# Substitutions in a minibinder designed against a DUF2225 domain-containing protein

Target, a DUF2225 domain-containing protein from Flavobacteriales: MKPFKNKVFCYDCGRQKMLFETEVKAQTFMRFNNEEIESVNGYAPIRSYFCNVCCGWHLTSKMGEAYISPKTEKILEEYETAKRLKAERKALKLVQEKEKKEILLKIICIAENNIKIMEFSSGSKYAALFDETVTLLEKIKSIKANFKGSNQRKRQIEIKLSLLAEKFRNSRESLM

Starting minibinder, 63 residues: SDDDFDFDRIRNFGAFEQLMLFDRLARAGNARRLRQLYRLFARSGRSSFIRRQLRRAIERVER

A model of the two together, with the target as the first chain:
Amino acid sequence: MKPFKNKVFCYDCGRQKMLFETEVKAQTFMRFNNEEIESVNGYAPIRSYFCNVCCGWHLTSKMGEAYISPKTEKILEEYETAKRLKAERKALKLVQEKEKKEILLKIICIAENNIKIMEFSSGSKYAALFDETVTLLEKIKSIKANFKGSNQRKRQIEIKLSLLAEKFRNSRESLM
Amino acid sequence: SDDDFDFDRIRNFGAFEQLMLFDRLARAGNARRLRQLYRLFARSGRSSFIRRQLRRAIERVER
């Protein structure tokens, strides 16, 4: 039997108790050592419980219903509340990412359609579509979202808009 | 040569009208005005597309 290094004086129950960092460690200790403990002492621990005074897990040989101290209940409630809030934040983040992707797709489609219309437009309609498409391109660059092929489509919008600007300049040059 | 460019007015032009101005200055070989606009647009700095078109206009004049 090794020198006792896991035992502490528990001010909650007024006895020396083993102290384990986790429930798994406490359960593992019982699984591997209970036969020896029973042979030496005539009894062995049958369950583990959390002690918030010692901030760790103790063993007991007493059979009883699941006793949880009021302080332990409060800690467990706080843990469950924190876990629920973390899950809610994660779910909200997923919804927000989906919404960003939907907005990005809509804007990309509008910009691509504007470019198609501009190929057969002139005058004030052409200028208005050009201005709108430049604004949409800036929006597309500012949205922090991606989907399959979105980066290629963003690049193609800018390239096509540049080519339309060049085509217009060349048309004016030939009229000189 | 007119040195009283109204940058606040030019900045408020639509993108297409700004490109028309850049083209007119480039056809006139006016690299000085184009570079002046580039510095002013860089400071006010919103549309990376417009600044890129302005740089291309400068490159056309200078080689």
């Amino acid at each position: 039997m090794k020198p006792f290094k896991n035992k502490v004086f528990c001010y909650d129950c007024g006895r020396q108790k083993m102290l384990f960092e986790t429930e798994v460690k406490a359960q593992t200790f019982m699984r591997f050592n209970n036969e020896e403990i029973e042979s030496v002492n005539g009894y062995a621990p049958i369950r583990s419980y959390f002690c918030n005074v010692c901030c760790g897990w103790h063993l007991t040989s007493k059979m009883g219903e699941a006793y949880i101290s009021p302080k332990t209940e409060k800690i467990l409630e706080e843990y469950e509340t924190a876990k629920r809030l973390k899950a809610e934040r994660k779910a909200l983040k997923l919804v927000q990412e989906k919404e960003k992707k939907e907005i990005l797709l809509k804007i990309i489609c509008i910009a691509e359609n504007n470019i198609k219309i501009m190929e057969f437009s002139s005058g004030s309609k052409y200028a208005a579509l050009f201005d709108e498409t430049v604004t949409l391109l800036e929006k597309i660059k500012s949205i922090k979202a991606n989907f399959k092929g979105s980066n290629q489509r963003k690049r193609q919008i800018e390239i096509k808009l540049s080519l339309l600007a060049e085509k217009f300049r060349n048309s004016r040059e030939s009229l000189m | 040569s007119d040195d009283d460019f109204d940058f606040d007015r030019i900045r408020n032009f639509g993108a297409f009208e700004q490109l028309m101005l850049f083209d007119r200055l480039a056809r006139a070989g006016n690299a000085r005005r184009l570079r002046q606009l580039y510095r002013l647009f860089a400071r006010s700095g919103r549309s990376s597309f417009i600044r890129r078109q302005l740089r291309r206009a400068i490159e056309r004049v200078e080689r």

The site is a helical surface of the target. A hydrophobic patch, including Tyr126, Phe130, Val134, Leu137, Leu161 and Phe168, is bordered by Asp131, Glu138, Lys141, Glu158, Ser162, Arg169, Arg172 and Glu173. The binder meets it mainly with helices 2 and 4.

All structures and outcomes below are computed by a model and have not been checked by experiment. Each step modifies the reference, meaning the best design so far, and is compared with it. Substitutions are always in the binder, and the residues they contact belong to the target.

## The polar rim

Step 1 makes Arg52Gln in helix 4, where the arginine forms a salt bridge with Glu158 but lies near the like charge of Lys141. Predicted binding is unchanged, and the starting design remains the reference. The glutamine only grazes Glu158 and Ser162, so the lost attraction and the relieved repulsion may roughly cancel.

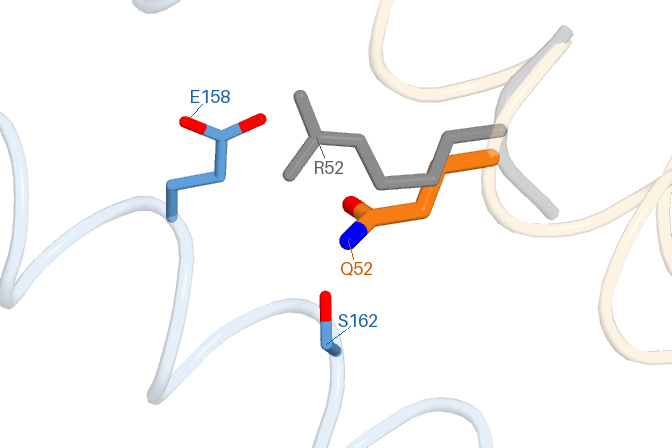
Arg52Gln with target Glu158 and Ser162; in close-ups the old side chain is gray, the new one orange and target residues blue. In every panel, a dashed line is a polar contact in that particular model; the text counts only contacts that most of the models share.

Step 2 combines Phe16Tyr, Asp23Glu and Arg56Ser. In helix 2, Phe16 rests against Tyr126, Ala127, Phe130 and Phe168, while Asp23 lies on Arg169 and pairs with Arg172. Arg56, in helix 4, is close to Arg169. The set is predicted to be tolerated but brings no gain, and is not kept. Tyr16 preserves the aromatic contacts and a backbone hydrogen bond to Asp131. Glu23 stays on Arg169 without the Arg172 salt bridge, and Ser56 scarcely reaches Arg169. Small gains and losses could offset one another here.

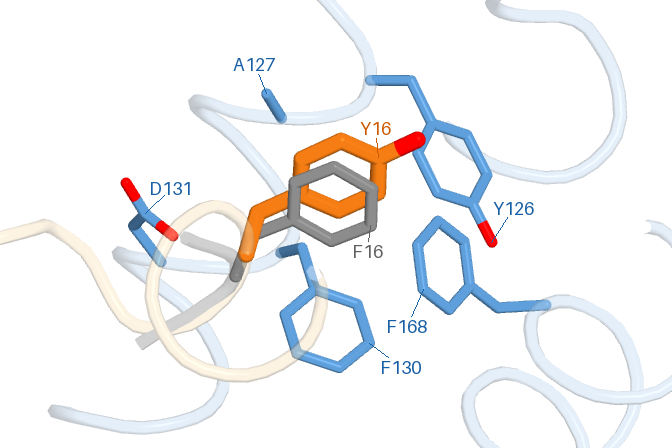
Phe16Tyr with target Tyr126, Ala127, Phe130, Asp131 and Phe168.

Step 3 introduces Arg46Lys in the loop before helix 4, where the arginine just brushes Glu138. The variant ranks level with the reference, which stands. Lysine makes no lasting contact, suggesting that this position adds little to the interface.

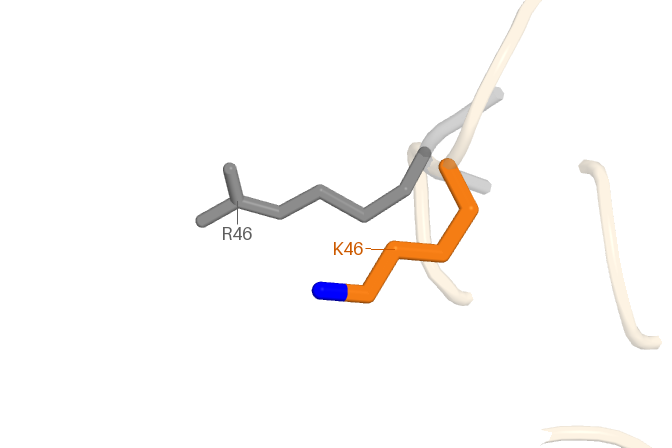
Arg46Lys, with no target residue near enough to be drawn.

## Helix 2 and its neighbors

Step 4 pairs Ala15Thr with Asp23Ser. Ala15, at the start of helix 2, sits against Phe130 and Val134 and hydrogen-bonds to Asp131 through its backbone; Asp23 contacts Arg169 and Arg172. Predicted affinity falls sharply, and the pair is discarded. The model cannot place this binder reliably, so its contacts are unknown. A β-branched threonine may fit poorly at 15, or serine may deprive the target arginines of an acidic partner.

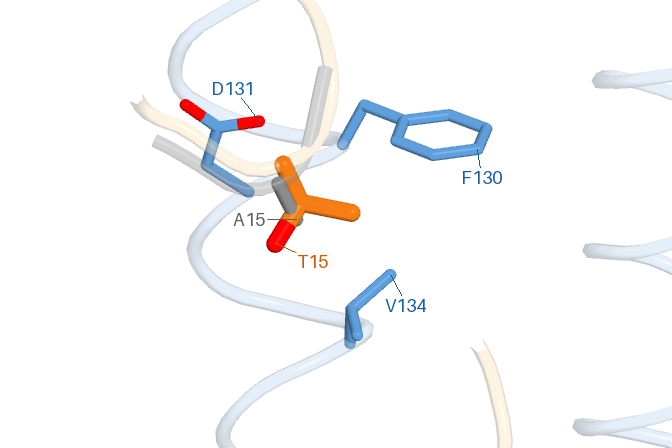
Ala15Thr with target Phe130, Asp131 and Val134.

Step 5 makes Gly14Asn and Arg27Ala. Gly14, in the loop leading into helix 2, lightly touches Asp131, and Arg27, farther along the helix, lies against Arg172, Glu173 and Met176. The design ranks far lower and is dropped. Asn14 settles against Asp131, but Ala27 has no stable contact, and binder Met20 loses Phe168. Shortening residue 27 plausibly loosens that end of the helix, although the asparagine may share responsibility.

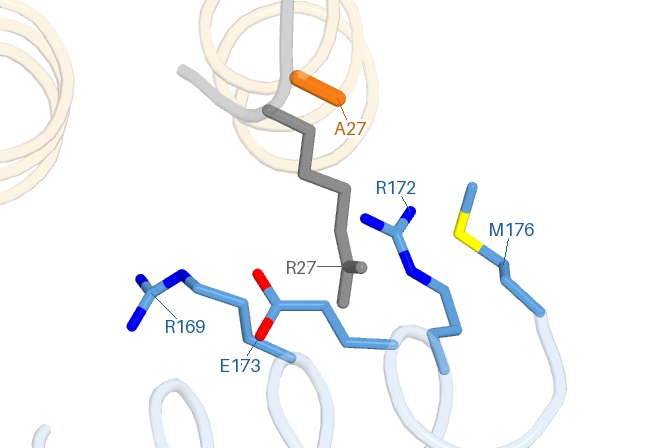
Arg27Ala with target Arg169, Arg172, Glu173 and Met176.

Step 6 introduces Phe16Trp, Arg52Trp and Arg60Trp. Phe16 occupies the aromatic patch, Arg52 pairs with Glu158, and Arg60, late in helix 4, rests against Arg169 despite their like charges. Predicted binding is greatly reduced, leaving the reference in place. No dependable arrangement of the complex emerges. The bulky indoles may crowd the interface, but their individual effects cannot be separated.

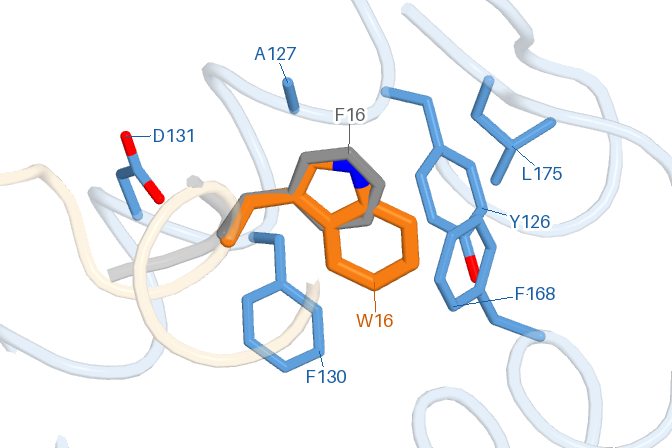
Phe16Trp with target Tyr126, Ala127, Phe130, Asp131, Phe168 and Leu175.

Step 7 combines Gly14Arg, next to Asp131, with Arg52Leu, which replaces the side chain between Glu158 and Lys141. Predicted binding is improved, and this design becomes the reference. Arg14 lies against Asp131, Leu52 makes only slight contact with Ser162, and binder Leu19 gains Ala165. A positive side chain should suit Asp131, and leucine favors a helix. Removing the charge at 52 made no difference in step 1, so the gain probably comes from Arg14, from leucine itself, or from both.

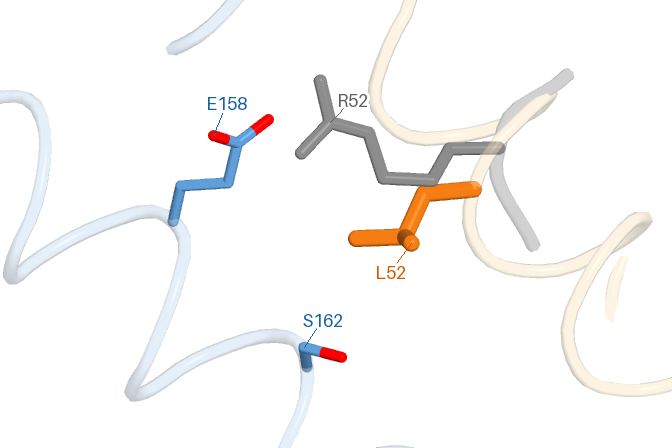
Arg52Leu with target Glu158 and Ser162.

Step 8 makes Arg14Asn, Arg27Met and Arg60Trp. In the new reference, Arg14 contacts Asp131, Arg27 lies on Arg172 and Glu173 and hydrogen-bonds to the Arg169 backbone, and Arg60 forms a salt bridge with Glu173. The combination is far inferior by the score and is not adopted. Its position on the target is uncertain. Each substitution removes a positive charge near an acidic target residue, which offers a possible common cause.

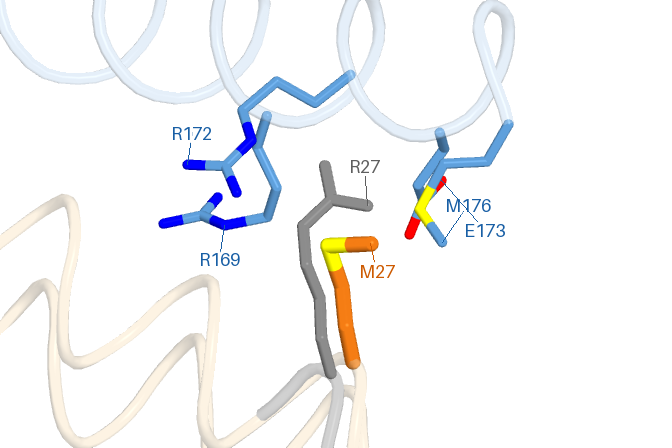
Arg27Met with target Arg169, Arg172, Glu173 and Met176.

Step 9 makes Arg27Glu alone, reversing the charge that lies beside Arg172 and Glu173. This is predicted to be severely damaging, and Arg27 is retained. Glu27 finds no steady partner, even with Arg172 nearby. Binder Leu19 loses Ala165 and Gln53 loses a hydrogen bond to Arg169, while Arg60 comes to rest on Arg169. Together with steps 5 and 8, this suggests that position 27 needs a long, positive hydrogen-bond donor near Glu173.

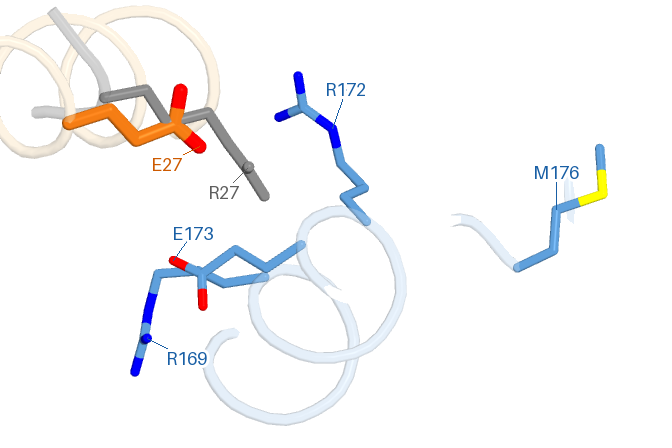
Arg27Glu with target Arg169, Arg172, Glu173 and Met176.

## The hydrophobic center and Ser162

Step 10 pairs Phe16Met with Phe49Tyr. Phe16 contacts the target's aromatic residues, and Phe49, in helix 4, nestles among Phe130, Val134, Leu137, Glu158, Leu161 and Ser162. Predicted affinity drops steeply, so both phenylalanines stay. The model gives no trustworthy binding geometry. Methionine lacks the flat ring that phenylalanine and tyrosine share at 16, while a hydroxyl at 49 may be costly to bury in a largely nonpolar pocket.

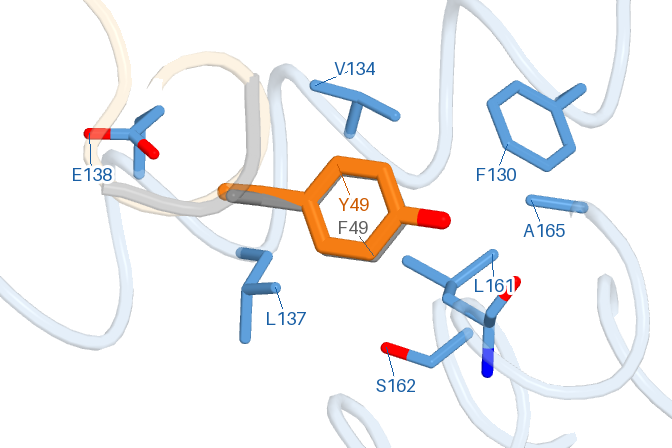
Phe49Tyr with target Phe130, Val134, Leu137, Glu138, Leu161, Ser162 and Ala165.

Step 11 replaces the same rings through Phe16Leu and Phe49Met and adds Gln53His, at a helix 4 position that hydrogen-bonds to Ser162 and Arg169. The variant ranks much lower and is set aside. Again the binder cannot be positioned with confidence. Hydrophobicity without aromatic shape may be insufficient at the center, though the histidine could also contribute.

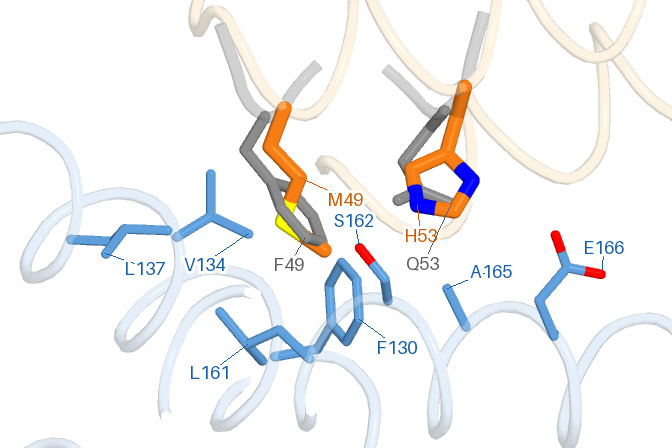
Phe49Met and Gln53His with target Phe130, Val134, Leu137, Leu161, Ser162, Ala165 and Glu166.

Step 12 makes only Gln53Asp, changing the partner of Ser162 and Arg169. Predicted binding is strongly reduced, and the reference is kept. Asp53 forms a salt bridge with Arg169 but gives up the Ser162 hydrogen bond. Elsewhere, binder Arg27 loses its packing against Glu173, and Ser47 its hydrogen bond to Glu138. A short, charged side chain may be poorly solvated so near the hydrophobic center, and aspartate is also a weak helix former.

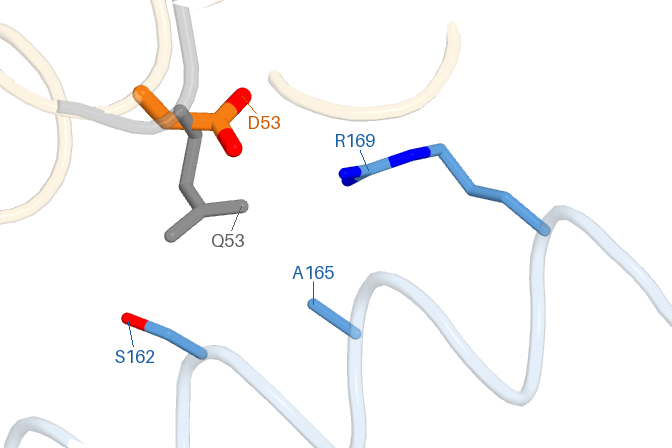
Gln53Asp with target Ser162, Ala165 and Arg169.

## The first turns of helix 2

Step 13 introduces Ala15Pro, where alanine touches Phe130 and Val134 and its backbone hydrogen-bonds to Asp131. Predicted affinity rises, and the variant takes over as the reference. Pro15 fits against Phe130, Asp131 and Val134. It has no amide hydrogen to donate, and binder Arg27 and Ser47 also lose contacts, so the contacts alone do not explain the gain. Proline is well suited to the first turn of a helix and may hold it in shape for binding.

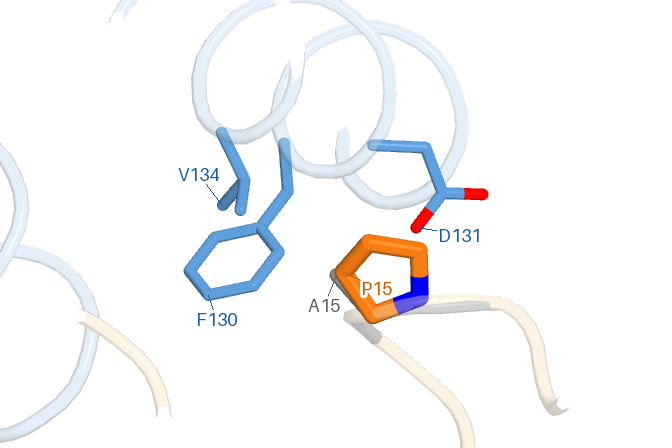
Ala15Pro with target Phe130, Asp131 and Val134.

Step 14 combines Arg14Pro and Met20Glu. Arg14 now forms a salt bridge with Asp131, and Met20 lies across Phe168 and Arg172. The result is markedly inferior by the score and is not carried forward. Pro14 hardly reaches Asp131, Glu20 pairs with Arg172 but leaves Phe168, and binder Leu19 loses Ala165. The new ion pair apparently cannot make up for the lost salt bridge and nonpolar packing.

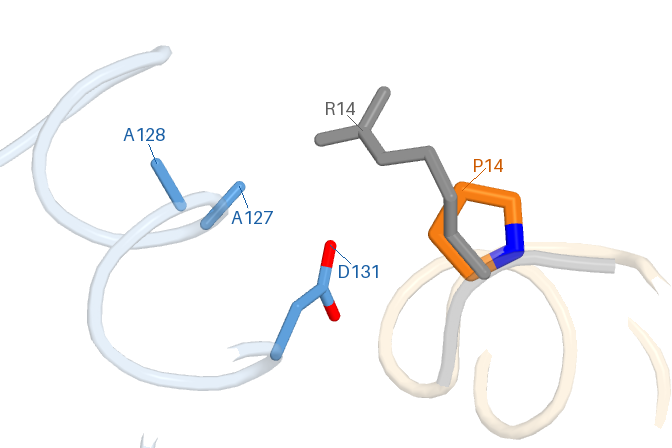
Arg14Pro with target Ala127, Ala128 and Asp131.

Step 15 makes Gln18Leu, Leu19Asp and Arg46Gln. Of the old residues, only Leu19 has steady contacts, with Phe130 and Ala165. The set is predicted to be advantageous and becomes the reference. Asp19 still touches Phe130 and forms a salt bridge with Arg169, as binder Asp23 now does too. Arg27 gains a hydrogen bond to Asn170 and packing against Glu173, and no longer crowds Arg172. In exchange, Phe16 loses Phe130 and Gln53 loses Arg169. Acidic residues gathered around Arg169 are the likeliest explanation, although Leu18 and Gln46, which stay clear of the target, may contribute indirectly.

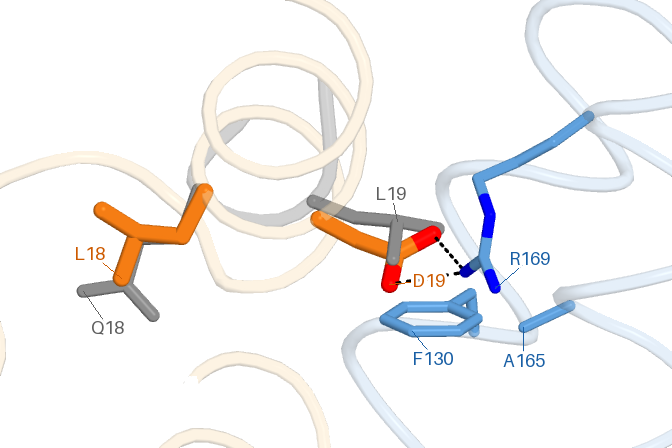
Leu19Asp and Gln18Leu with target Phe130, Ala165 and Arg169.

## The periphery and the surroundings of Arg169

Step 16 introduces Phe7Arg in helix 1, Phe13Met in the following loop and Val61Ala in helix 4, none at a position with a persistent target contact. Predicted binding stays about the same, and the reference holds. The new side chains also remain off the target, which probably explains the neutrality, though Arg27 regains its hydrogen bond to the Arg169 backbone.

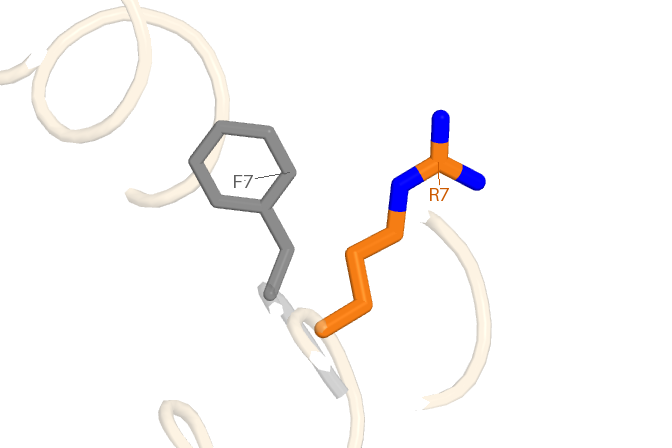
Phe7Arg, with no target residue within drawing range.

Step 17 pairs Met20Glu with Ile50Leu. Met20 rests on Phe168 and Arg169, whereas Ile50, in helix 4, only skims Phe130 and Val134. The design ranks lower and is rejected. Leu50 packs against Val134, and Glu20 again trades Phe168 for a salt bridge with Arg172. Binder Phe16, Asp23 and Ser47 gain contacts, while Arg27 loses Asn170. The parallel with step 14 suggests that Phe168 is better covered by a nonpolar side chain, although neither step isolates Met20Glu.

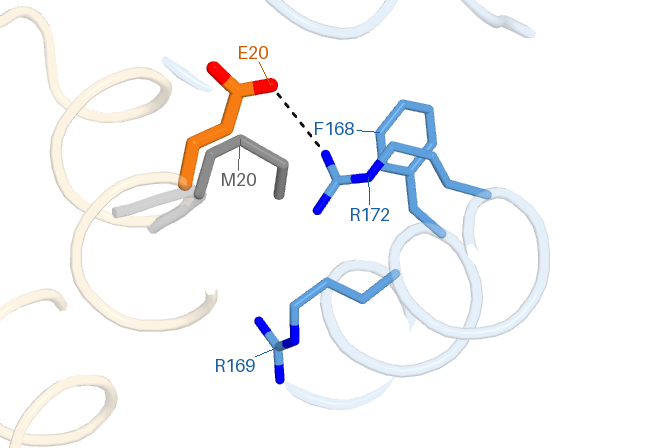
Met20Glu with target Phe168, Arg169 and Arg172.

Step 18 makes Asp23Glu and Gln53Leu, replacing residues that form a salt bridge with Arg169 and a hydrogen bond with Ser162, respectively. Predicted affinity is essentially unchanged, and neither is retained. Glu23 keeps the salt bridge, and Leu53 lightly touches Phe130, Ser162 and Arg169. Binder Ser47 gains Glu138 and Ile50 gains Val134, while Arg27 loses Asn170. The hydrogen bond from position 53 thus appears dispensable here, so the penalty in step 12 more likely reflects aspartate itself.

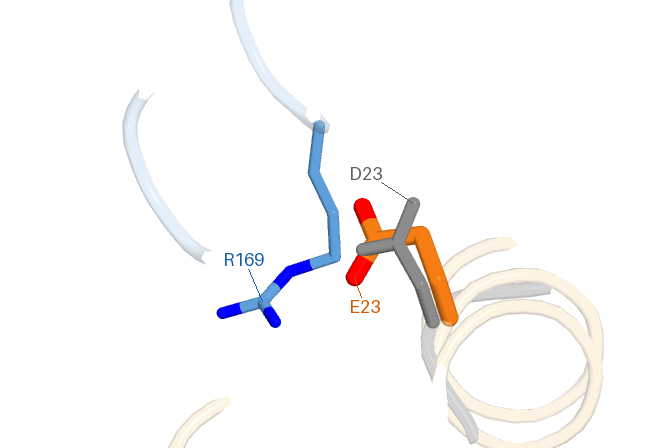
Asp23Glu with target Arg169.

## The complete interface

The best design is that of step 15, carrying Gly14Arg, Ala15Pro, Gln18Leu, Leu19Asp, Arg46Gln and Arg52Leu. It ranks far higher than the starting design, and its interface is predicted with confidence.

Final sequence: SDDDFDFDRIRNFRPFELDMLFDRLARAGNARRLRQLYRLFARSGQSSFIRLQLRRAIERVER

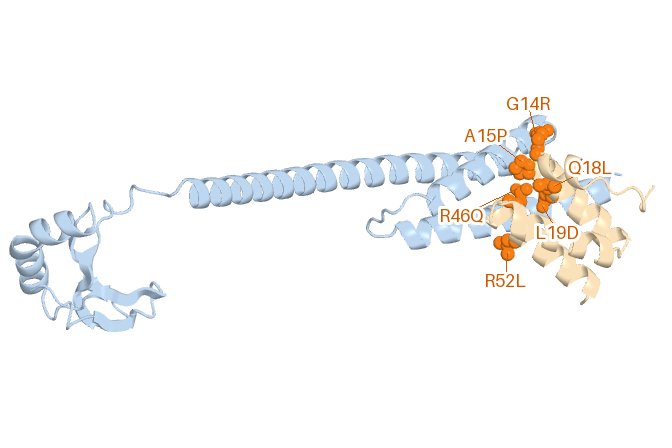
The final complex, with the target pale blue, the binder pale orange and side chains that differ from the start shown as orange spheres.

The predictions favor a binder with an aromatic center: phenylalanine or tyrosine at 16 against target Tyr126, Ala127 and Phe168, and phenylalanine at 49 among Phe130, Val134, Leu137 and Leu161. Proline at 15 and methionine at 20 extend this nonpolar surface. Around it, they favor complementary charges, with arginine at 14 for Asp131, acidic residues at 19 and 23 for Arg169, and arginine at 27 for Asn170 and Glu173. In helix 4, binder Ser48 hydrogen-bonds to Glu138 and Lys141, and Gln53 and Arg56 to Ser162. Neutral side chains are accepted at 52 and 53, and positions 7, 13, 46 and 61 appear permissive.

The clearest changes to avoid are glutamate at 27 and aspartate at 53, each predicted to be very damaging alone. On weaker evidence from combined substitutions, the predictions also disfavor other replacements of Arg27, aliphatic residues or tryptophan at 16, replacement of Phe49, and glutamate at 20. A new salt bridge is no guarantee of better predicted binding, particularly where it displaces nonpolar packing.